Design review of a nanobody against a Craterilacuibacter DUF3106 protein

The site on this DUF3106 domain-containing protein from Craterilacuibacter poses a problem of mixed chemistry. Its largely helical surface sets leucines and tryptophans among lysines, arginines and side-chain amides. A binder has to cover the nonpolar groups while leaving their charged and polar neighbours either a partner or access to water.

Target sequence: MTRRLLLCICLYALQASAGTPASPDWNELAEHERQLLAPLARDWNRYSAPKKQDMLALVPDGVTLPPAKRARLQSKLKRWAELTPAQRQLARQNWRKLQAMSPAQQQYWRQQHTPGSLAPR

Starting nanobody (VHH, 119 residues): QVKLQESGGGLVQPGGSLRLSCASSVPLIILIGMGWYRQAPGKQRELVAGILNDGSTVYADSVKGRFTISRDDAKNTVFLQMNSLTTEDTAVYYCNAYLYEGGILDQYWGQGTQVTVSS

Modelled complex:
Amino acid sequence: MTRRLLLCICLYALQASAGTPASPDWNELAEHERQLLAPLARDWNRYSAPKKQDMLALVPDGVTLPPAKRARLQSKLKRWAELTPAQRQLARQNWRKLQAMSPAQQQYWRQQHTPGSLAPR
Amino acid sequence: QVKLQESGGGLVQPGGSLRLSCASSVPLIILIGMGWYRQAPGKQRELVAGILNDGSTVYADSVKGRFTISRDDAKNTVFLQMNSLTTEDTAVYYCNAYLYEGGILDQYWGQGTQVTVSS
């Protein structure tokens, strides 16, 4: 193979590696992923692989968010994408914690965490 | 670490209005929620208003209809609009925030801002 042909083969191999599941381009996302992540569509292909994975972790596995909660999440996606990696992890954990709290648990936490009741133990 | 800085307190006549602000050192979207508490001399702190990251709010009965909590995610700031103030509203007002981290729900507090309602 000529030196020019070897270079073309190397470029093809690099292009194949660039399409790995760890860093999918926008058009490689599943339809339900694109629907939720739509506010990020314009910038998506410029995101690093770790950032793409952090944002994909927001897409529920088999659990559909209520429409109002979905809309609120979508309204915040640009802000989430601007976070540091550590802050994105915290944002994800806190959003999931809030979604797992029942209305009664939310009322309990607000009432029980007044200054006079911070240490119930 | 979450650091909170309150502002907007001061002296106001009965029937007047004030707007309190609380600037957060972290983006509000990483928190469970934020709230305003107040403490009058010799009393325990009490909840005034709270806002969760899903947009839901709560108000103490004594302020419902007069006070409004709101947030600006772009400015990392929560506000308390206080209307129709009375002398019973005189207190130090504290901002707080809730963060879930490492399996623990933590609270963070500002230093407080004085609100004095007096003729």

All structures and binding changes described here are computed predictions, not experimental observations. Residues are numbered sequentially along each chain rather than by an antibody scheme. A script chooses the changes, always in the binder, and each mutant is built from and compared with the incumbent, the best design so far.

1. Ile29Leu in CDR1 comes with Tyr100Phe in CDR3. Ile29 rests against target Arg79, Trp80 and Leu83, while Tyr100 lies on target Lys97 and has a backbone hydrogen bond with target Asn94. The predicted binding outlook is neutral, and the starting design remains the incumbent. Leu29 trades target Leu83 for Lys76, and Phe100 keeps the tyrosine's contacts, which suggests that the hydroxyl is dispensable. Hydrogen bonds from binder Asn53 to target Lys76 and from binder Asp54 to target Arg72 disappear at no evident net cost.

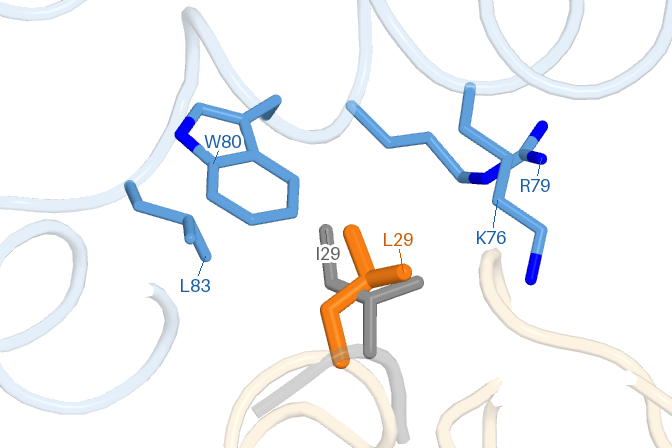
Ile29Leu beside target Lys76, Arg79, Trp80 and Leu83, with the old side chain in gray, the new one in orange and target residues in blue. Each close-up shows one of several predicted models, with close polar atoms joined by dashes; the text goes by what most predictions agree on, which may be fewer bonds.

2. Ile30Arg replaces a CDR1 residue that sits against target Gln87, Leu90 and Ala91 and forms a backbone hydrogen bond with target Asn94. The change is predicted to weaken binding greatly and is dropped. The mutant cannot be placed reliably on the target. A long, charged side chain probably suits this leucine and alanine patch poorly.

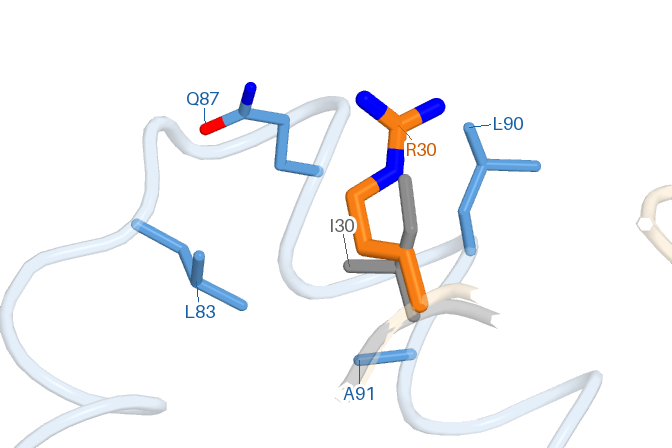
Ile30Arg overlaid on the incumbent's pose, with target Leu83, Gln87, Leu90 and Ala91.

3. Leu99Ile moves the branch point of a CDR3 side chain that only grazes target Asn94. With this change, predicted affinity will probably stay put, so the incumbent stands. Ile99 brushes the same asparagine just as lightly. The two isomers share their size and nonpolar character, which may be all this position asks.

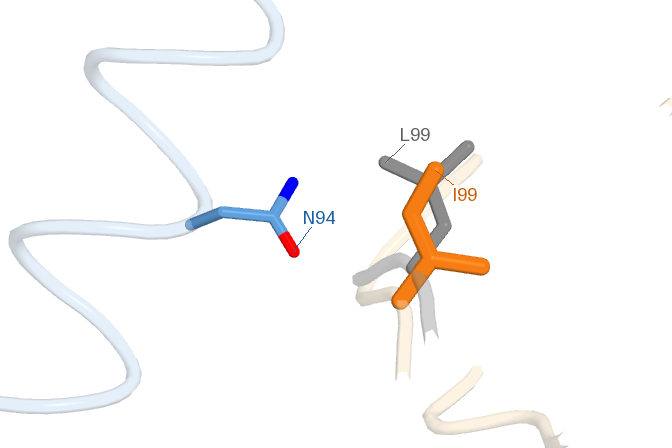
Leu99Ile next to target Asn94.

4. Tyr100Arg and Gln107Leu both alter CDR3, where Tyr100 meets target Asn94 and Lys97, and Gln107 leans on target His113. If you make this pair, computed binding goes down sharply, and neither change is kept. No dependable pose emerges. An arginine beside the target's Lys97 could be repelled, but its effect cannot be separated from that of losing the glutamine.

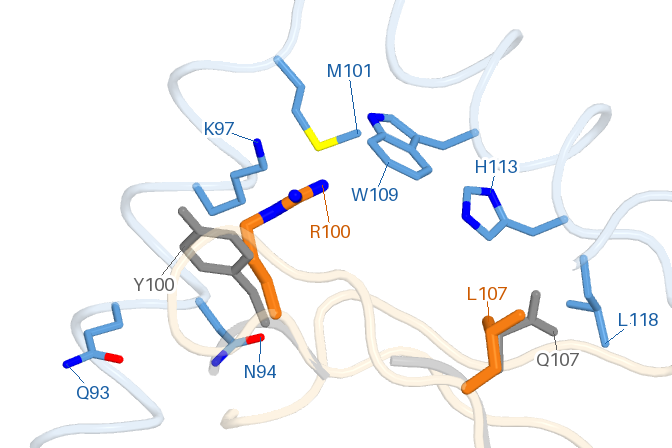
Tyr100Arg and Gln107Leu overlaid on the incumbent's pose, with target residues including Asn94, Lys97, Trp109 and His113.

5. Asn53Glu and Gly55Glu put two acids into CDR2. Asn53 hydrogen-bonds to target Lys76, and Gly55 has only a glancing contact with target Arg72. The predicted binding outlook is negative, and the incumbent stays. The nanobody adopts a different pose, in which Glu53 forms a salt bridge with target Arg92 and Glu55 has no lasting partner. On a target with so many basic residues, added acids may favor another placement instead of reinforcing the existing one.

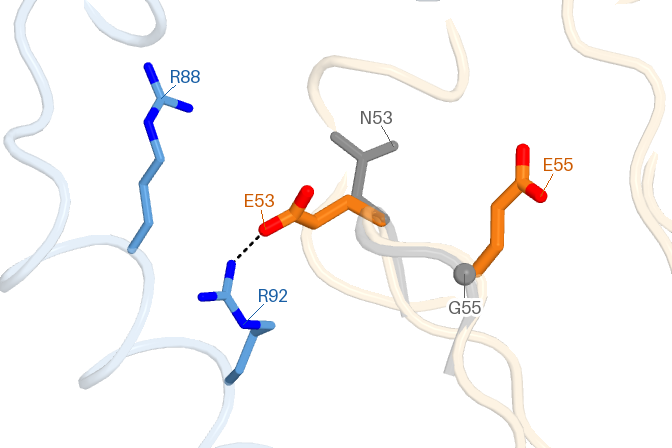
Asn53Glu and Gly55Glu with target Arg88 and Arg92, the incumbent superimposed on the mutant's pose.

6. Ile30Gly removes the side chain that covers target Gln87, Leu90 and Ala91. This greatly weakens modelled binding, and the change is discarded. The mutant's placement is uncertain. Since both glycine and arginine fare badly here, the isoleucine's nonpolar bulk probably matters, although glycine may also loosen the loop.

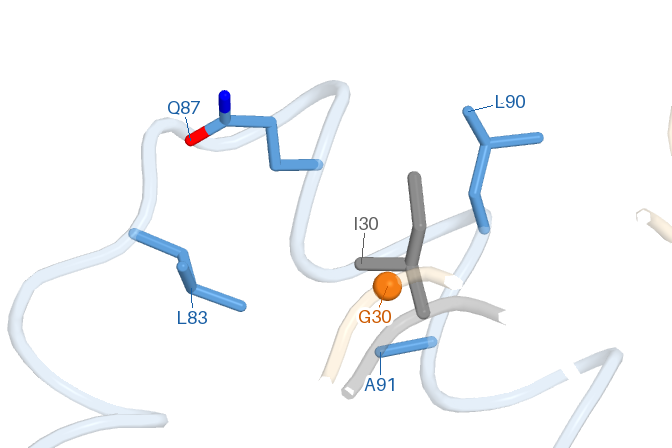
Ile30Gly beside target Leu83, Gln87, Leu90 and Ala91.

7. Val58Glu puts an acid where a CDR2 valine lies against target Arg110. In that event, affinity is expected to decrease steeply, so the valine stays. A salt bridge looks plausible on paper, yet no credible complex results. Arginine also offers a hydrocarbon stem and a flat face, and valine may use these without the cost of stripping water from a carboxylate.

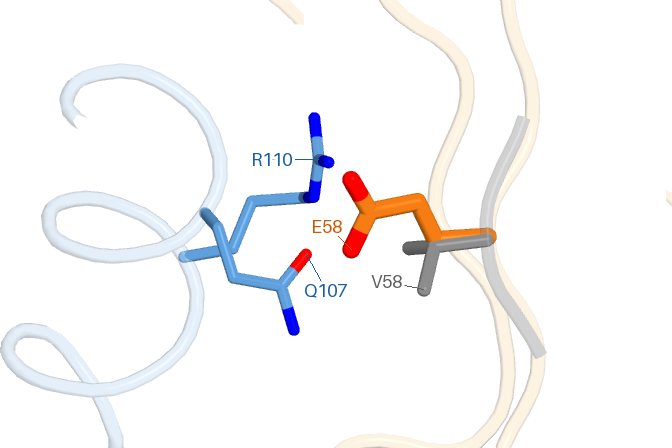
Val58Glu overlaid on the incumbent's pose, with target Gln107 and Arg110.

8. Tyr100His changes the ring that lies along target Lys97, beside the backbone hydrogen bond with target Asn94. If you make this change, predicted binding goes far down, and the tyrosine is retained. The pose is too uncertain to read contacts from. Given that phenylalanine is tolerated in the first mutant, the smaller, more polar imidazole probably covers the lysine's stem less well than a six-membered ring.

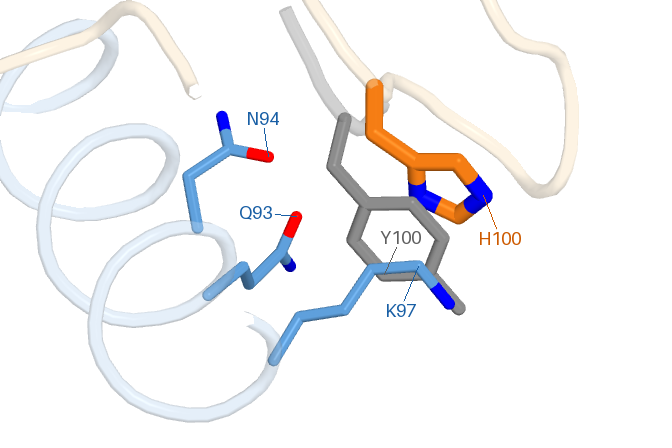
Tyr100His beside target Gln93, Asn94 and Lys97.

9. Ile29Tyr brings a phenol ring to the CDR1 position touching target Arg79, Trp80 and Leu83. The computed binding outlook is negative, and the incumbent holds. The mutant has no well-defined position on the target. Leucine is accepted here, so the tyrosine's extra bulk or its polar tip is a plausible cause.

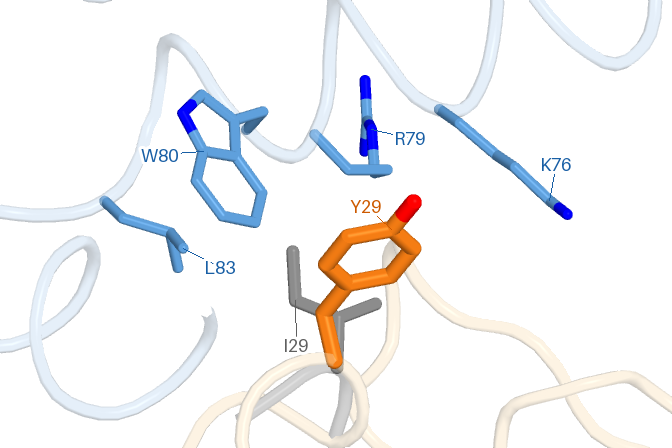
Ile29Tyr among target Lys76, Arg79, Trp80 and Leu83.

10. Leu99Gln places an amide at the CDR3 position that just brushes target Asn94. It is predicted to weaken binding severely and is not carried forward. No trustworthy pose is found, and so faint a contact does not explain so large a loss. Because isoleucine is tolerated, a nonpolar residue here may support the shape of the binder's own loops.

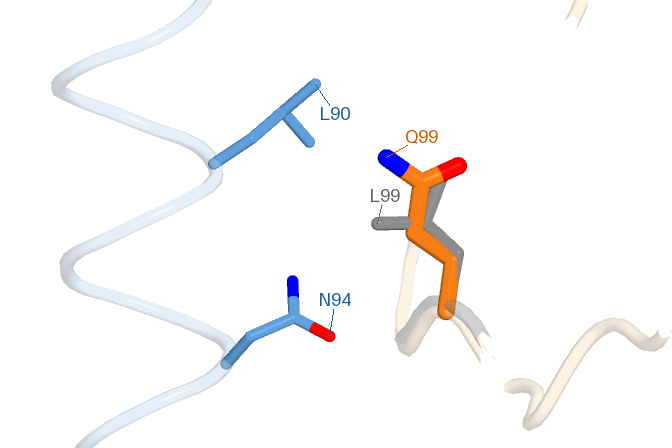
Leu99Gln overlaid on the incumbent's pose, with target Leu90 and Asn94.

11. Asn53Asp and Tyr100Arg replace, respectively, a hydrogen-bond partner of target Lys76 and the ring on target Lys97. With both in place, predicted affinity will probably decrease, and the pair is set aside. The pose shifts: Asp53 makes a salt bridge with target Arg92, while Arg100 only skims target Leu83, Gln87 and Ala91. Both mutants with an acid at position 53 thus reach the same arginine, though neither isolates the acid's effect.

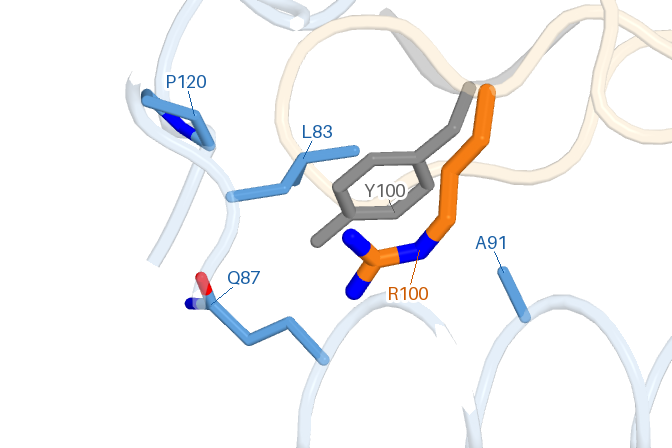
Tyr100Arg with target Leu83, Gln87, Ala91 and Pro120, the incumbent superimposed on the mutant's pose.

12. Leu31Phe in CDR1 accompanies Gln107Glu in CDR3. Leu31 scarcely reaches target Asn94, and Gln107 rests on target His113. If you make these changes, modelled binding goes down a long way, so both are dropped. With no reliable pose, the cause is unresolved. The ring could crowd CDR1, or the new charge could be poorly accommodated.

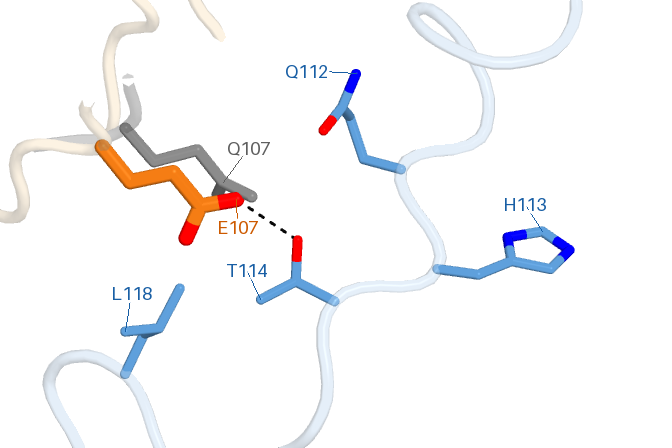
Gln107Glu near target Gln112, His113, Thr114 and Leu118.

13. Ile32Gly and Leu105Asn alter two aliphatic residues. Ile32 in CDR1 contacts target Asn94, Lys97 and Leu98, and Leu105 in CDR3 sits on target Trp109. The predicted binding outlook is strongly negative, and the incumbent is unchanged. The complex cannot be modelled with confidence. Lost nonpolar contact is a reasonable explanation, but either change could account for most of the damage.

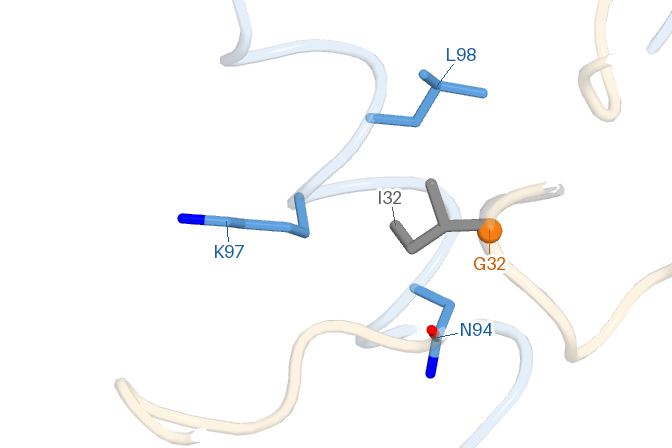
Ile32Gly overlaid on the incumbent's pose, with target Asn94, Lys97 and Leu98.

14. Ile29Val takes one carbon from the side chain facing target Arg79, Trp80 and Leu83. The change is predicted to strengthen binding, and this mutant becomes the incumbent. Val29 keeps those partners and adds target Lys76. Binder Asn53 now also presses against that lysine, while binder Ile30 loses touch with target Ala91. The shorter side chain may let this part of the binder settle closer to the helix.

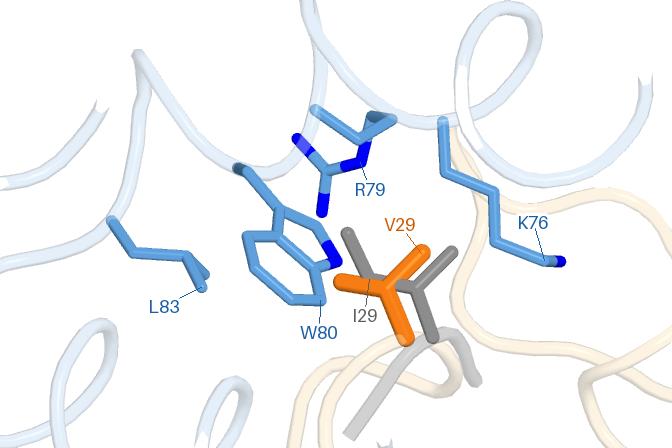
Ile29Val among target Lys76, Arg79, Trp80 and Leu83.

15. Val29Phe substitutes a ring for the valine now touching target Lys76, Arg79, Trp80 and Leu83. In that event, affinity is expected to decrease greatly, and Val29 stays. Phe29 touches the same residues and binder Ile30 regains target Ala91, but binder Asn53 loses its packing and a hydrogen bond with target Lys76. That bond also vanishes in the neutral first mutant, so it is unlikely to be the whole explanation. Together with the tyrosine result, this suggests that rings fit poorly here.

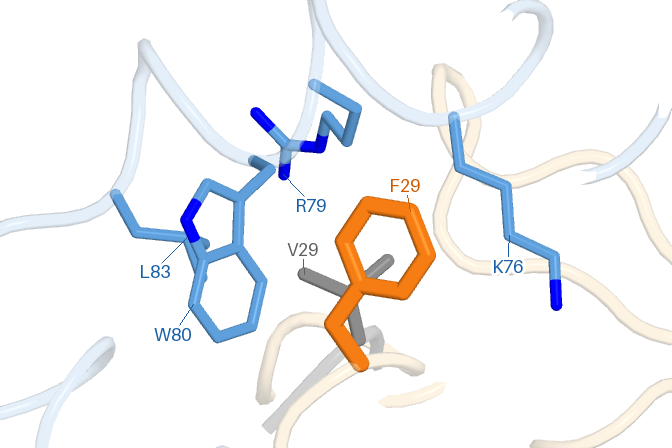
Val29Phe among target Lys76, Arg79, Trp80 and Leu83.

16. Gly33Met in CDR1 is paired with Asn53Ile in CDR2. Gly33 has no persistent target contact, whereas Asn53 lies against target Lys76 and hydrogen-bonds to it. If you make both changes, predicted binding goes up, and they join Val29 in a new incumbent. Met33 reaches target Trp109 and Arg110, and Ile53 nestles against target Asn94, Trp95 and Leu98. Among other adjustments, binder Ile32 gains a backbone hydrogen bond with target Asn94 and binder Ile30 recovers target Ala91, while binder Val29, Leu52 and Leu99 give up target Lys76, Gln106 and Leu90, respectively. Covering the target's tryptophans probably outweighs these losses, though neither change can be credited alone.

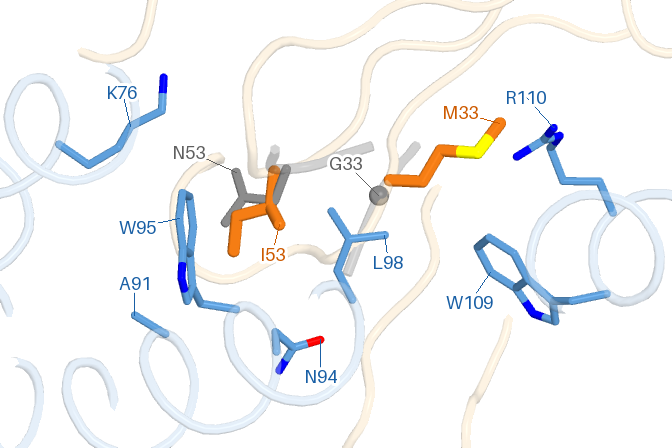
Asn53Ile and Gly33Met with target residues including Lys76, Asn94, Trp95, Leu98, Trp109 and Arg110.

17. Tyr100Asn replaces a residue that now lies across target Gln93 and Lys97 and retains its backbone hydrogen bond with target Asn94. The computed binding outlook is strongly negative, so Tyr100 stays. Asn100 makes only faint contact with target Leu90, Asn94 and Lys97. Binder Ile30 picks up target Leu83, but binder Ile32 loses its backbone bond with target Asn94. The short amide apparently cannot replace the ring's broad surface.

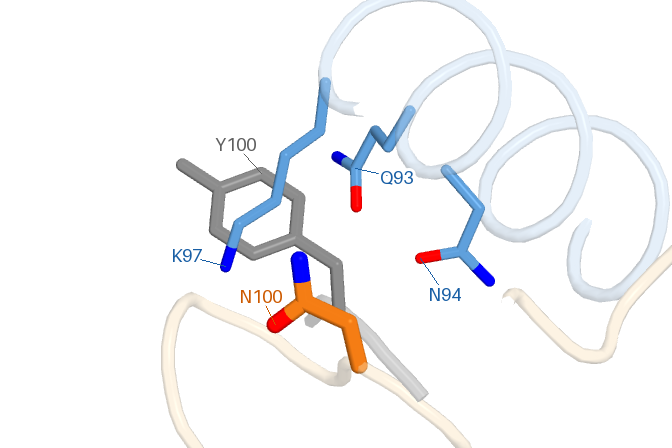
Tyr100Asn beside target Gln93, Asn94 and Lys97.

18. Gly55Ser adds a small hydroxyl side chain at the CDR2 position that grazes target Arg72. It strengthens modelled binding and is carried forward. Ser55 hydrogen-bonds to target Lys76, while binder Tyr37 loses contact with target His113. The gain plausibly comes from giving the lysine a neutral polar partner again, a role left vacant by Asn53Ile.

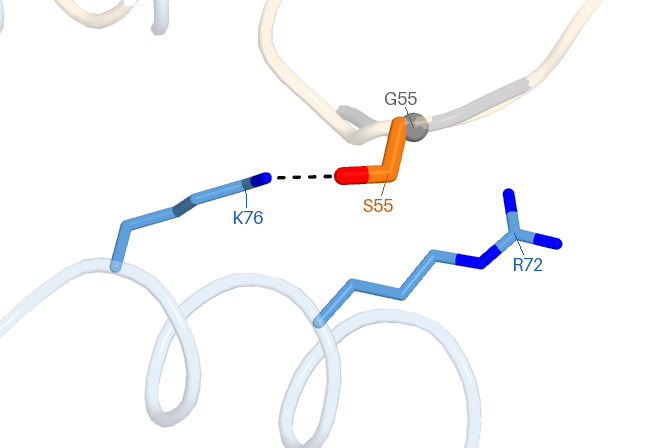
Gly55Ser beside target Arg72 and Lys76.

The best design overall carries Ile29Val, Gly33Met, Asn53Ile and Gly55Ser. It is predicted to bind far better than the starting nanobody, and its interface is modelled with confidence.

Final sequence: QVKLQESGGGLVQPGGSLRLSCASSVPLVILIMMGWYRQAPGKQRELVAGILIDSSTVYADSVKGRFTISRDDAKNTVFLQMNSLTTEDTAVYYCNAYLYEGGILDQYWGQGTQVTVSS

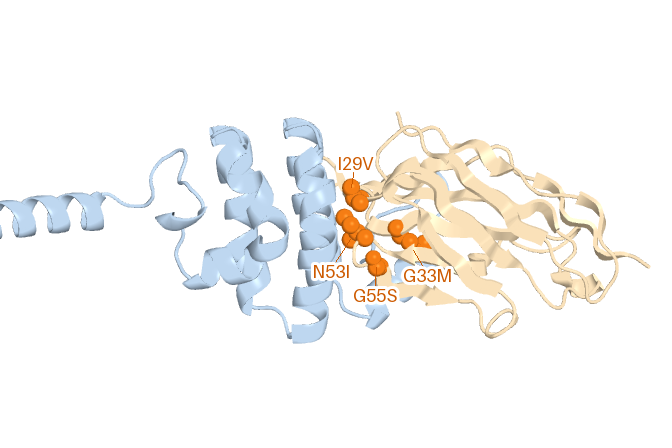
The whole final complex, with the target in pale blue, the binder in pale orange and the side chains from Ile29Val, Gly33Met, Asn53Ile and Gly55Ser as orange spheres.

The predictions favor a mostly nonpolar binding face, with CDR1 carrying much of the interface. Position 29 does best with a compact valine against target Arg79, Trp80 and Leu83, and position 30 with isoleucine over target Leu90 and Ala91. Binder Ile32 spans target Asn94, Lys97, Leu98 and Trp109, while binder Met33 and Ile53, supported only as a pair, extend the cover over target Trp109 and Trp95. Target Asn94 is the polar hub, making backbone hydrogen bonds with binder residues 30, 32 and 100.

Around that core, the predictions favor tyrosine or probably phenylalanine at binder position 100, valine at 58 against target Arg110, serine at 55 for target Lys76, and leucine or isoleucine at 99. They argue against rings at 29, arginine or glycine at 30, glutamine at 99, smaller polar residues at 100, and stripping the nonpolar side chains from 32 and 105 together. They also give no support to simple charge matching: despite the site's lysines and arginines, every mutant that adds an acid, alone or with another change, is predicted to bind less well.